Student: What is the target, and where is the site?

Tutor: It is a bacterial DUF433 domain-containing protein. The site is mostly helical, with exposed aromatic side chains bordered by charged ones. Every structure and outcome here is computed, and none comes from measurement.

Student: The target sequence is: MKSLDDHIEITSGICSGKPRIAGRRITVAHIAIWHERMGKCADEIAAEYDLTLADVYAALAYYFDHREEIDQSIQESEEFVKAFRQQTFSKLAEKLQEKRGN

The binder, a nanobody numbered sequentially along its chain, starts as: QVQLVESGGGLVQPGGSLRLSCAASGFFILDYLMNWVRQPPGKGLEWVSAIVGITGKTYYADSVEGRFTIIRDNDKKMVYLQMTSLKTEDTAVYYCARVDLLRRDFSGFFKKPEGQGTQVTVSS

Computed backbone of the complex, before any changes:
Amino acid sequence: MKSLDDHIEITSGICSGKPRIAGRRITVAHIAIWHERMGKCADEIAAEYDLTLADVYAALAYYFDHREEIDQSIQESEEFVKAFRQQTFSKLAEKLQEKRGN
Amino acid sequence: QVQLVESGGGLVQPGGSLRLSCAASGFFILDYLMNWVRQPPGKGLEWVSAIVGITGKTYYADSVEGRFTIIRDNDKKMVYLQMTSLKTEDTAVYYCARVDLLRRDFSGFFKKPEGQGTQVTVSS
């Protein structure tokens, strides 16, 4: 019989040490994004990714207990994509930075 | 073992259509920003399009927006680039490329593509 703590693993070197569903590469942040940002319900997530409802609800409980930390990590990933797009889209910004930076 | 294998290139007339495929293995697409980049003859790499693995959100270079569509099929481990209204300036070797969103590192992205690429030639 699993306790709630048994659903979530943190392992150095797996998913960059992010909290994840035990035995899977699906992170708590993945489930938080699908449920909270994209509006997928728990049974939809469980069916799509072959998880139990207990896995999904344990991940959501973990998310809300660590919400500030996980939301910050999600925001950092979003900011990273923005920075990547700016690097790939703007040769003019690179030229302006080069002239200003010396 | 990470592999990215591009296919679907060919010779096509201006105004034509072509669909490129990228077979991805050895990594979890949901954790990546998957990209198409291209190298026109005698030029450096040029970014074309991206899709965020976890959300499916898409991005396009201005020069291809409205003509190209990036598509992800997580179950088949495939990324596609559907190209329409092709122009001679779209002639290039096309590569798929990935950016790790967990590690947030793109420092080597524009150096050397991981795959062999697929040639697209748009000519009358």

Calling the best design so far the parent, would you expect Arg103Phe to loosen its hold?

Tutor: Yes, the predicted hold loosens greatly, so the parent stays. Binder Arg103 has no stable target contact, yet with phenylalanine the nanobody cannot be placed reliably. The contacts don't explain why.

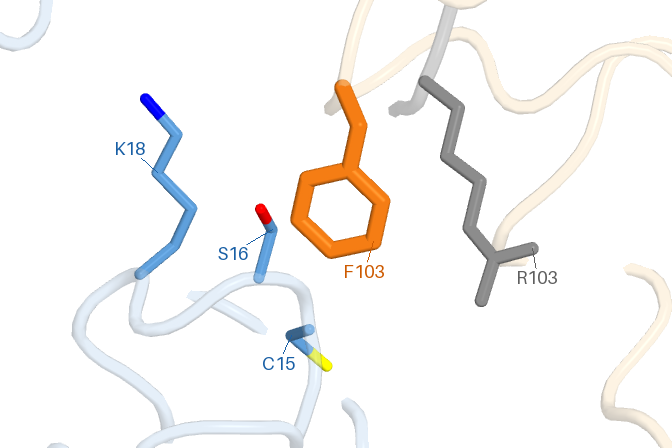
Arg103Phe is shown with target Cys15, Ser16 and Lys18, with the old side chain gray, the new one orange and target residues blue. Here and below, any dashes link polar atoms that lie close in one sampled model; the text goes by what most predictions agree on, which may be fewer bonds.

Student: Is Thr55Glu+Phe106Ile a better binder than the parent?

Tutor: No, it is predicted to be poorer and is dropped. In the parent, Thr55 rests on target Met38, and Phe106 on target Phe80, Ala83, Phe84 and Gln87. The new pose is uncertain. Losing that ring may cost packing, but either mutation could be responsible.

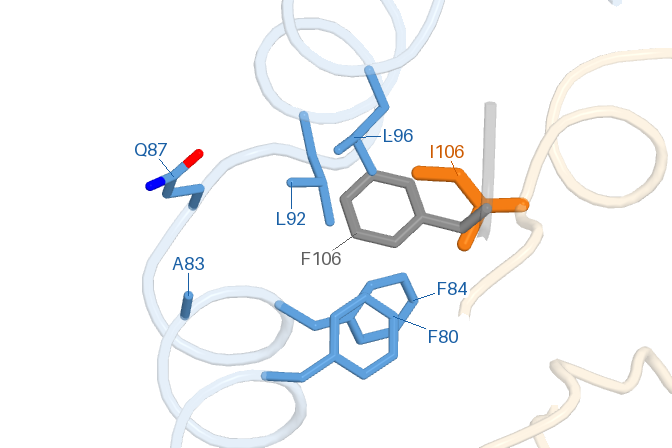
Phe106Ile is shown with target Phe80, Ala83, Phe84 and Gln87.

Student: How does Val99Glu+Phe106Tyr bind compared with the parent?

Tutor: Far more weakly in the prediction, with no dependable pose, so the parent stays. Binder Val99 lies against target Phe80 and Phe84, where burying a carboxylate is probably costly. The tyrosine's added hydroxyl could also interfere.

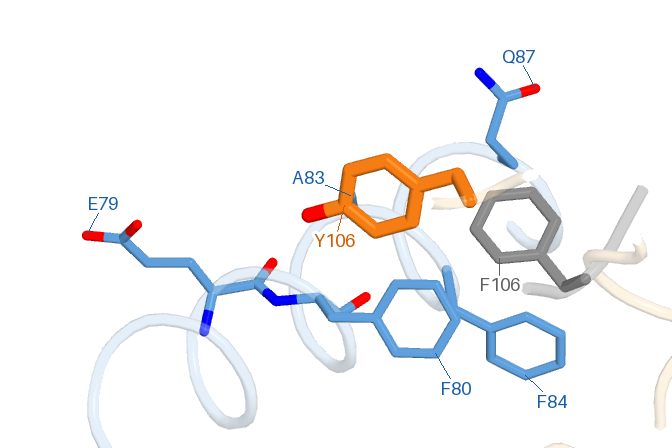
Phe106Tyr is overlaid on the parent's pose, with target Phe80, Ala83, Phe84 and Gln87.

Student: True or false: Thr55Asp+Leu102Ile binds less well than the parent.

Tutor: False; it is predicted to bind better and becomes the parent. Binder Asp55 meets target Met38 as threonine does. Binder Leu102 only grazes target Ser16 and Lys18, whereas Ile102 settles against target Cys15. Its different branching may fit better, though this pair cannot establish that.

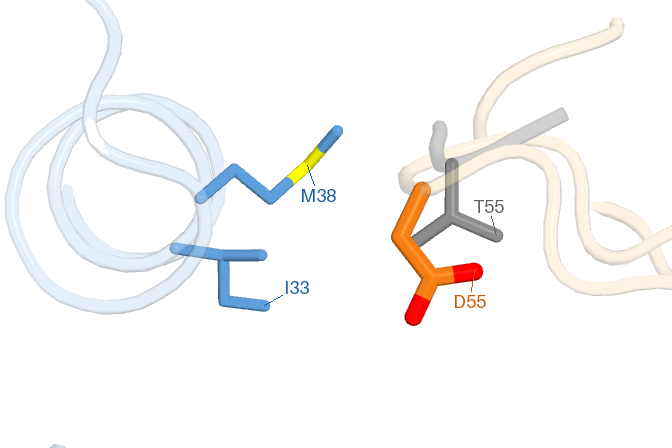
Thr55Asp is shown with target Ile33 and Met38.

Student: Does Asp55Tyr+Phe110Gly improve, impair or maintain binding?

Tutor: It is expected to impair binding severely and is dropped. The parent's Asp55 touches target Met38, and its Phe110 covers target Thr88 and Lys91; the variant has no trustworthy placement. Glycine removes a packing surface, while tyrosine may crowd its neighbours.

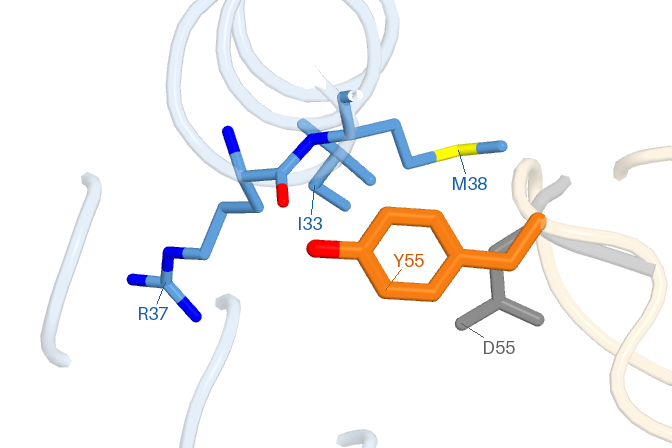
Asp55Tyr is overlaid on the parent's pose, with target Ile33, Arg37 and Met38.

Student: Is Ile54Asn+Tyr59Phe tolerated without loss of affinity?

Tutor: No, predicted affinity falls, and the parent stays. Binder Ile54 nestles against target His30, Ile33 and Trp34. Asparagine keeps the backbone hydrogen bond to Trp34 but packs only against Ile33, suggesting this spot prefers a nonpolar group. Binder Phe59 retains tyrosine's contacts with target Val81 and Arg85. Binder Asp55 also comes near target Glu78, a possible repulsion.

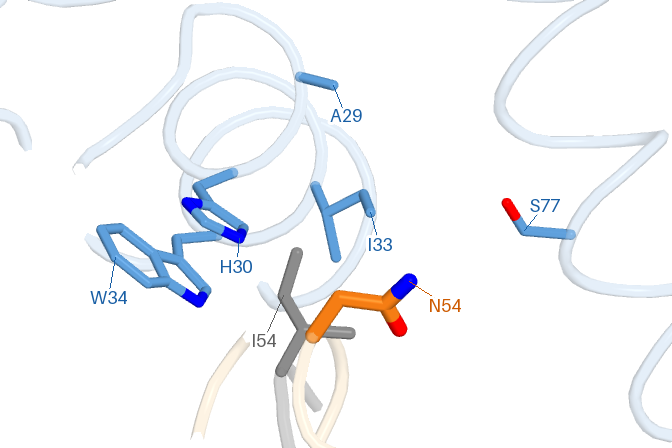
Ile54Asn is shown with target His30, Ile33 and Trp34.

Student: Would you expect Ile54Val to loosen the hold?

Tutor: No, the modelled hold tightens, making this the parent. Valine keeps the packing against target His30, Ile33 and Trp34, and the backbone hydrogen bond. One carbon fewer may ease the fit, but the unchanged contacts leave the cause open.

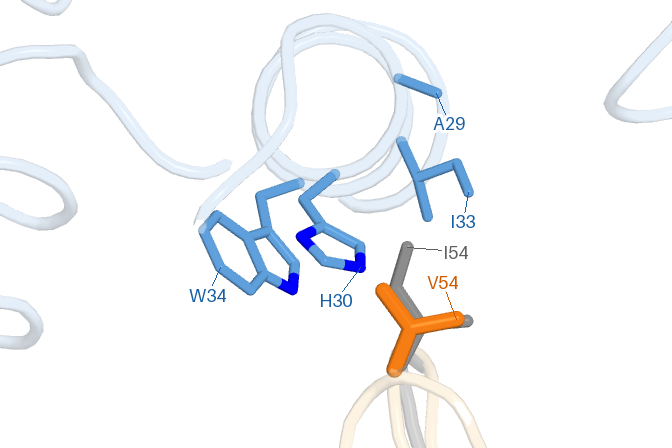
Ile54Val is shown with target Ala29, His30, Ile33 and Trp34.

Student: Is Leu30Val+Val99Leu a better binder than the parent?

Tutor: No, it is predicted to be much poorer and is discarded. The parent's Leu30 leans on target Trp34, and its Val99 on target Phe80 and Phe84. No reliable pose emerges afterward. Both positions stay hydrophobic, so shape probably matters: valine may fall short, or leucine may crowd.

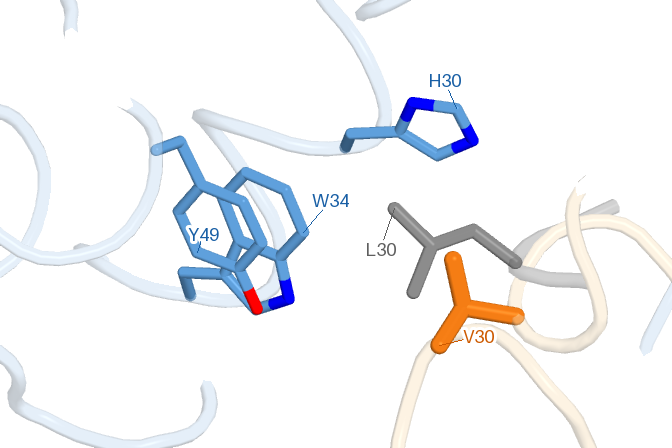
Leu30Val is overlaid on the parent's pose, with target His30, Trp34 and Tyr49.

Student: Describe how Asp55Thr binds compared with the parent.

Tutor: About equally in the prediction, so Asp55 stays. In this parent, aspartate only brushes target Ile33 and Met38. Threonine rests against Met38, and binder Leu30 gains contact with target His30. This neutral reversal suggests that Leu102Ile supplies the earlier pair's gain.

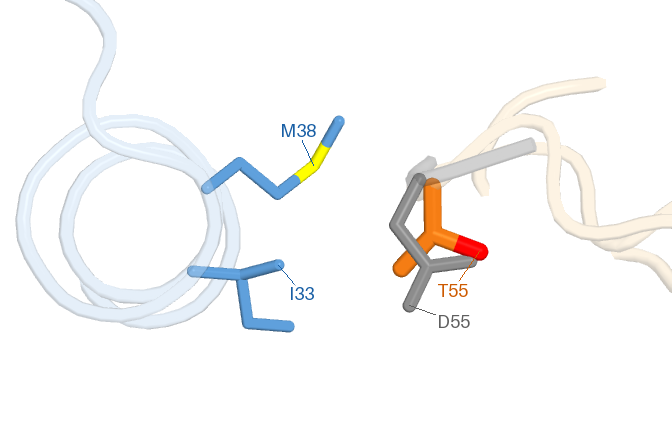
Asp55Thr is shown with target Ile33 and Met38.

Student: True or false: with Gly53Met+Tyr59Asp, the nanobody no longer binds as well.

Tutor: False; computed binding improves, and both mutations carry forward. Binder Tyr59 lies against target Val81 and Arg85. Aspartate gives up Val81 but adds a salt bridge to Arg85, while binder Arg104 loses one hydrogen bond to target Ser73. Binder position 53 has no lasting contact either way, so the charge pair is the likelier cause, though it is not isolated.

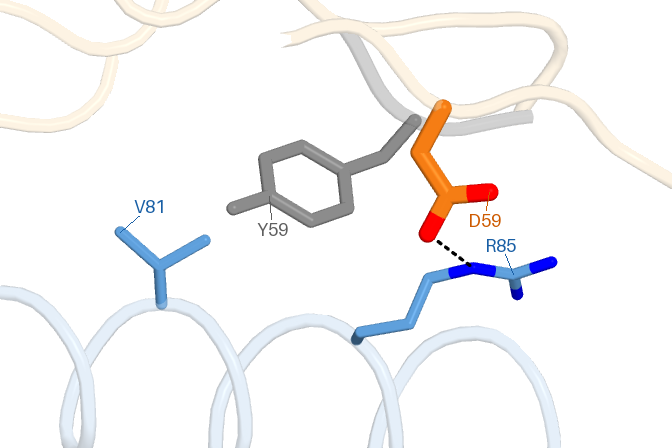
Tyr59Asp is shown with target Val81 and Arg85.

Student: Estimate whether Leu30Tyr+Val54Lys improves, impairs or maintains binding.

Tutor: Predicted binding is badly impaired, so the parent stays. Binder Leu30 and Val54 both touch target Trp34, with Val54 also reaching target His30 and Ile33. The variant's placement is unresolved. A bulky ring or a long, charged side chain may not suit this largely nonpolar patch.

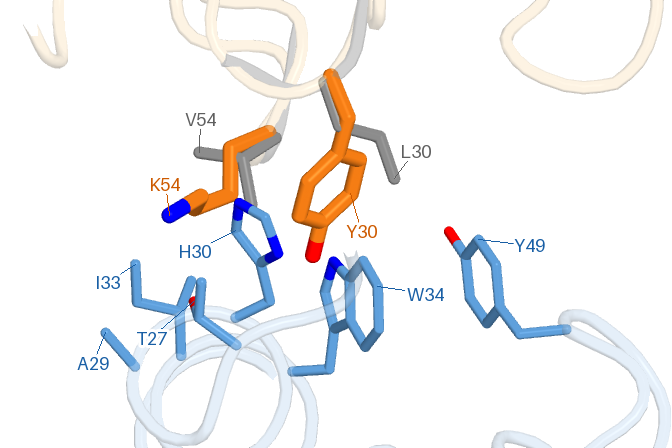
Leu30Tyr+Val54Lys is overlaid on the parent's pose, with target His30, Ile33, Trp34 and Tyr49.

Student: Is Asp105Ser tolerated without loss of affinity?

Tutor: Yes, predicted affinity is about unchanged, and the parent is kept. Both side chains merely skim target Phe80, so this charge seems to contribute little.

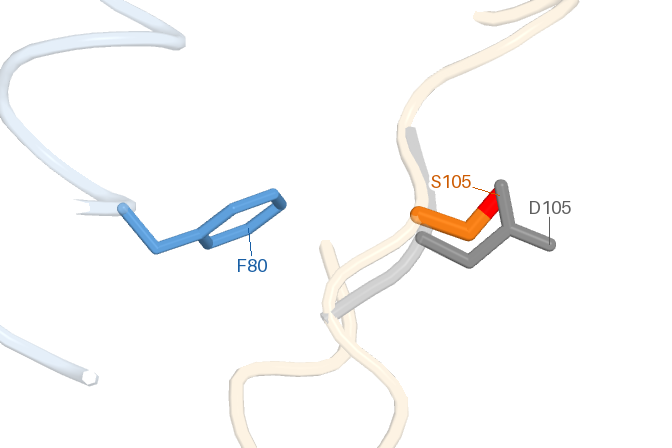
Asp105Ser is shown with target Phe80.

Student: Would Leu30Ser loosen the hold?

Tutor: Yes, the computed hold loosens sharply, so leucine stays. Leucine packs against target Trp34, whereas serine scarcely reaches it or target His30. Binder Arg104 regains its hydrogen bond to target Ser73, but that does not compensate. This single mutation points to hydrophobic cover of Trp34 as important.

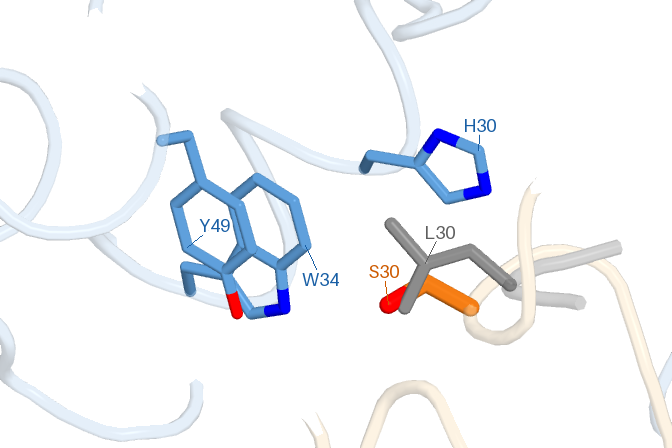
Leu30Ser is shown with target His30, Trp34 and Tyr49.

Student: Is Asp55Ser+Asp105Gly a better binder than the parent?

Tutor: No, it is modelled as poorer and is dropped. Before and after, binder position 55 lightly touches target Ile33 and Met38, and position 105 target Phe80. However, binder Ile102 loses its contact in this parent with target Lys18. Glycine might make that loop too flexible, though the mutations' effects cannot be separated.

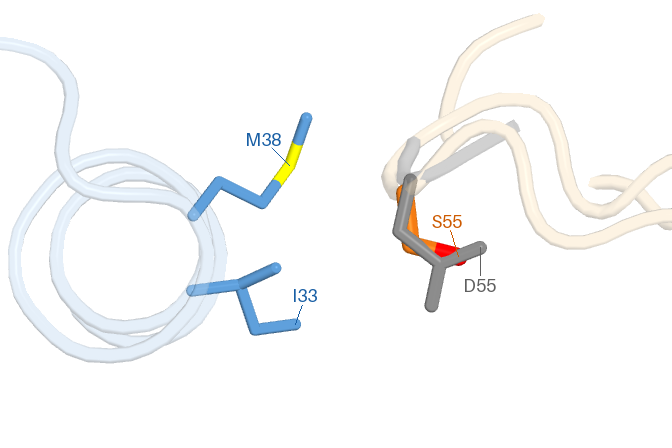
Asp55Ser is shown with target Ile33 and Met38.

Student: How does Leu33Ile+Ile102Glu compare with the parent?

Tutor: It is predicted to bind about as well, so the parent stays. At binder position 33, packing spreads from target Phe84 to include Phe80 and Val81. Binder Glu102 replaces packing against target Lys18 with a salt bridge, touches target Cys15 and hydrogen-bonds to target Ser16. Losses elsewhere may offset this: binder Phe28 and Asp31 release target His30, and binder Tyr60 loses its backbone hydrogen bond to target Arg85.

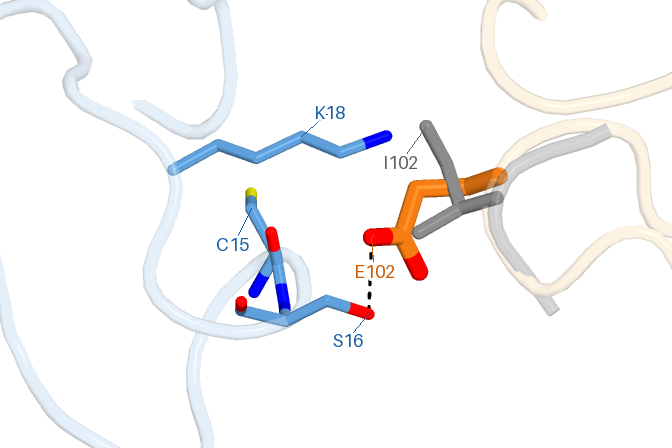
Ile102Glu is shown with target Cys15, Ser16 and Lys18.

Student: Is Asn35Gly+Leu101Ile tolerated without loss of affinity?

Tutor: No, predicted affinity drops steeply, and the parent stays. Binder Asn35 sits against target Phe84, a contact glycine loses. Binder Ile101 keeps leucine's contacts with target Phe80 and Val81, but neighbouring Ile102 leaves target Lys18. A gap beside Phe84, a shifted loop or both could explain the loss.

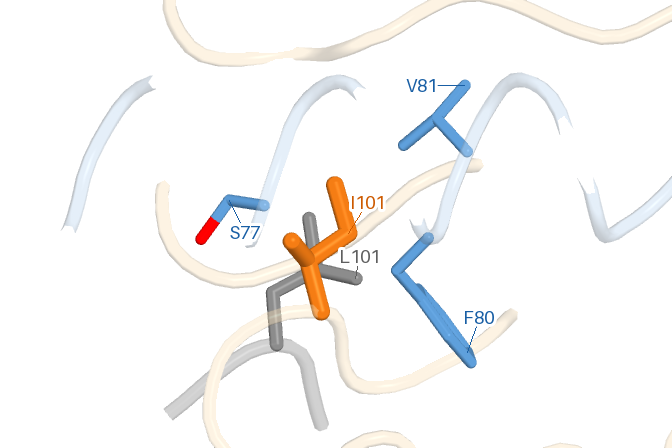
Leu101Ile is shown with target Ser77, Phe80 and Val81.

Student: Which design is best overall?

Tutor: The one carrying Gly53Met+Ile54Val+Thr55Asp+Tyr59Asp+Leu102Ile. It is predicted to bind far better than the start, with a confidently modelled interface.

Its sequence is: QVQLVESGGGLVQPGGSLRLSCAASGFFILDYLMNWVRQPPGKGLEWVSAIVMVDGKTDYADSVEGRFTIIRDNDKKMVYLQMTSLKTEDTAVYYCARVDLIRRDFSGFFKKPEGQGTQVTVSS

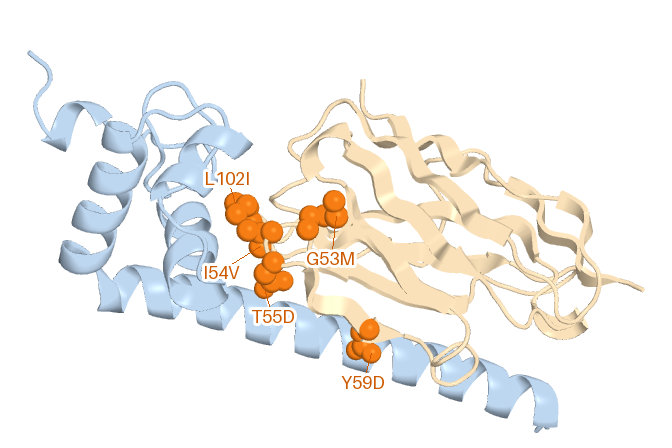
The whole final complex is shown with the target pale blue, the binder pale orange and side chains that differ from the start as orange spheres.

Student: So what does this target want from a binder?

Tutor: The predictions favor well-fitted cover for two aromatic patches. Around target Phe80 and Phe84, that comes from binder Leu33, Asn35, Trp47, Val99, Leu101, Phe106 and Phe109, with Phe110 nearby on target Thr88 and Lys91. Around target His30 and Trp34, they favor aliphatic side chains: leucine at binder position 30, and valine over isoleucine at 54.

At the edges, the favored design pairs binder Asp59 with target Arg85, binder Lys57 with target Glu78, and binder Arg104 with target Glu76, and it keeps Ile102. There is room for aspartate or threonine at binder position 55, and aspartate or serine at 105.

The predictions argue against serine at binder position 30 and phenylalanine at 103. With less certainty, because those mutations come in pairs, they also discourage putting charges into either patch or replacing packing side chains with glycine.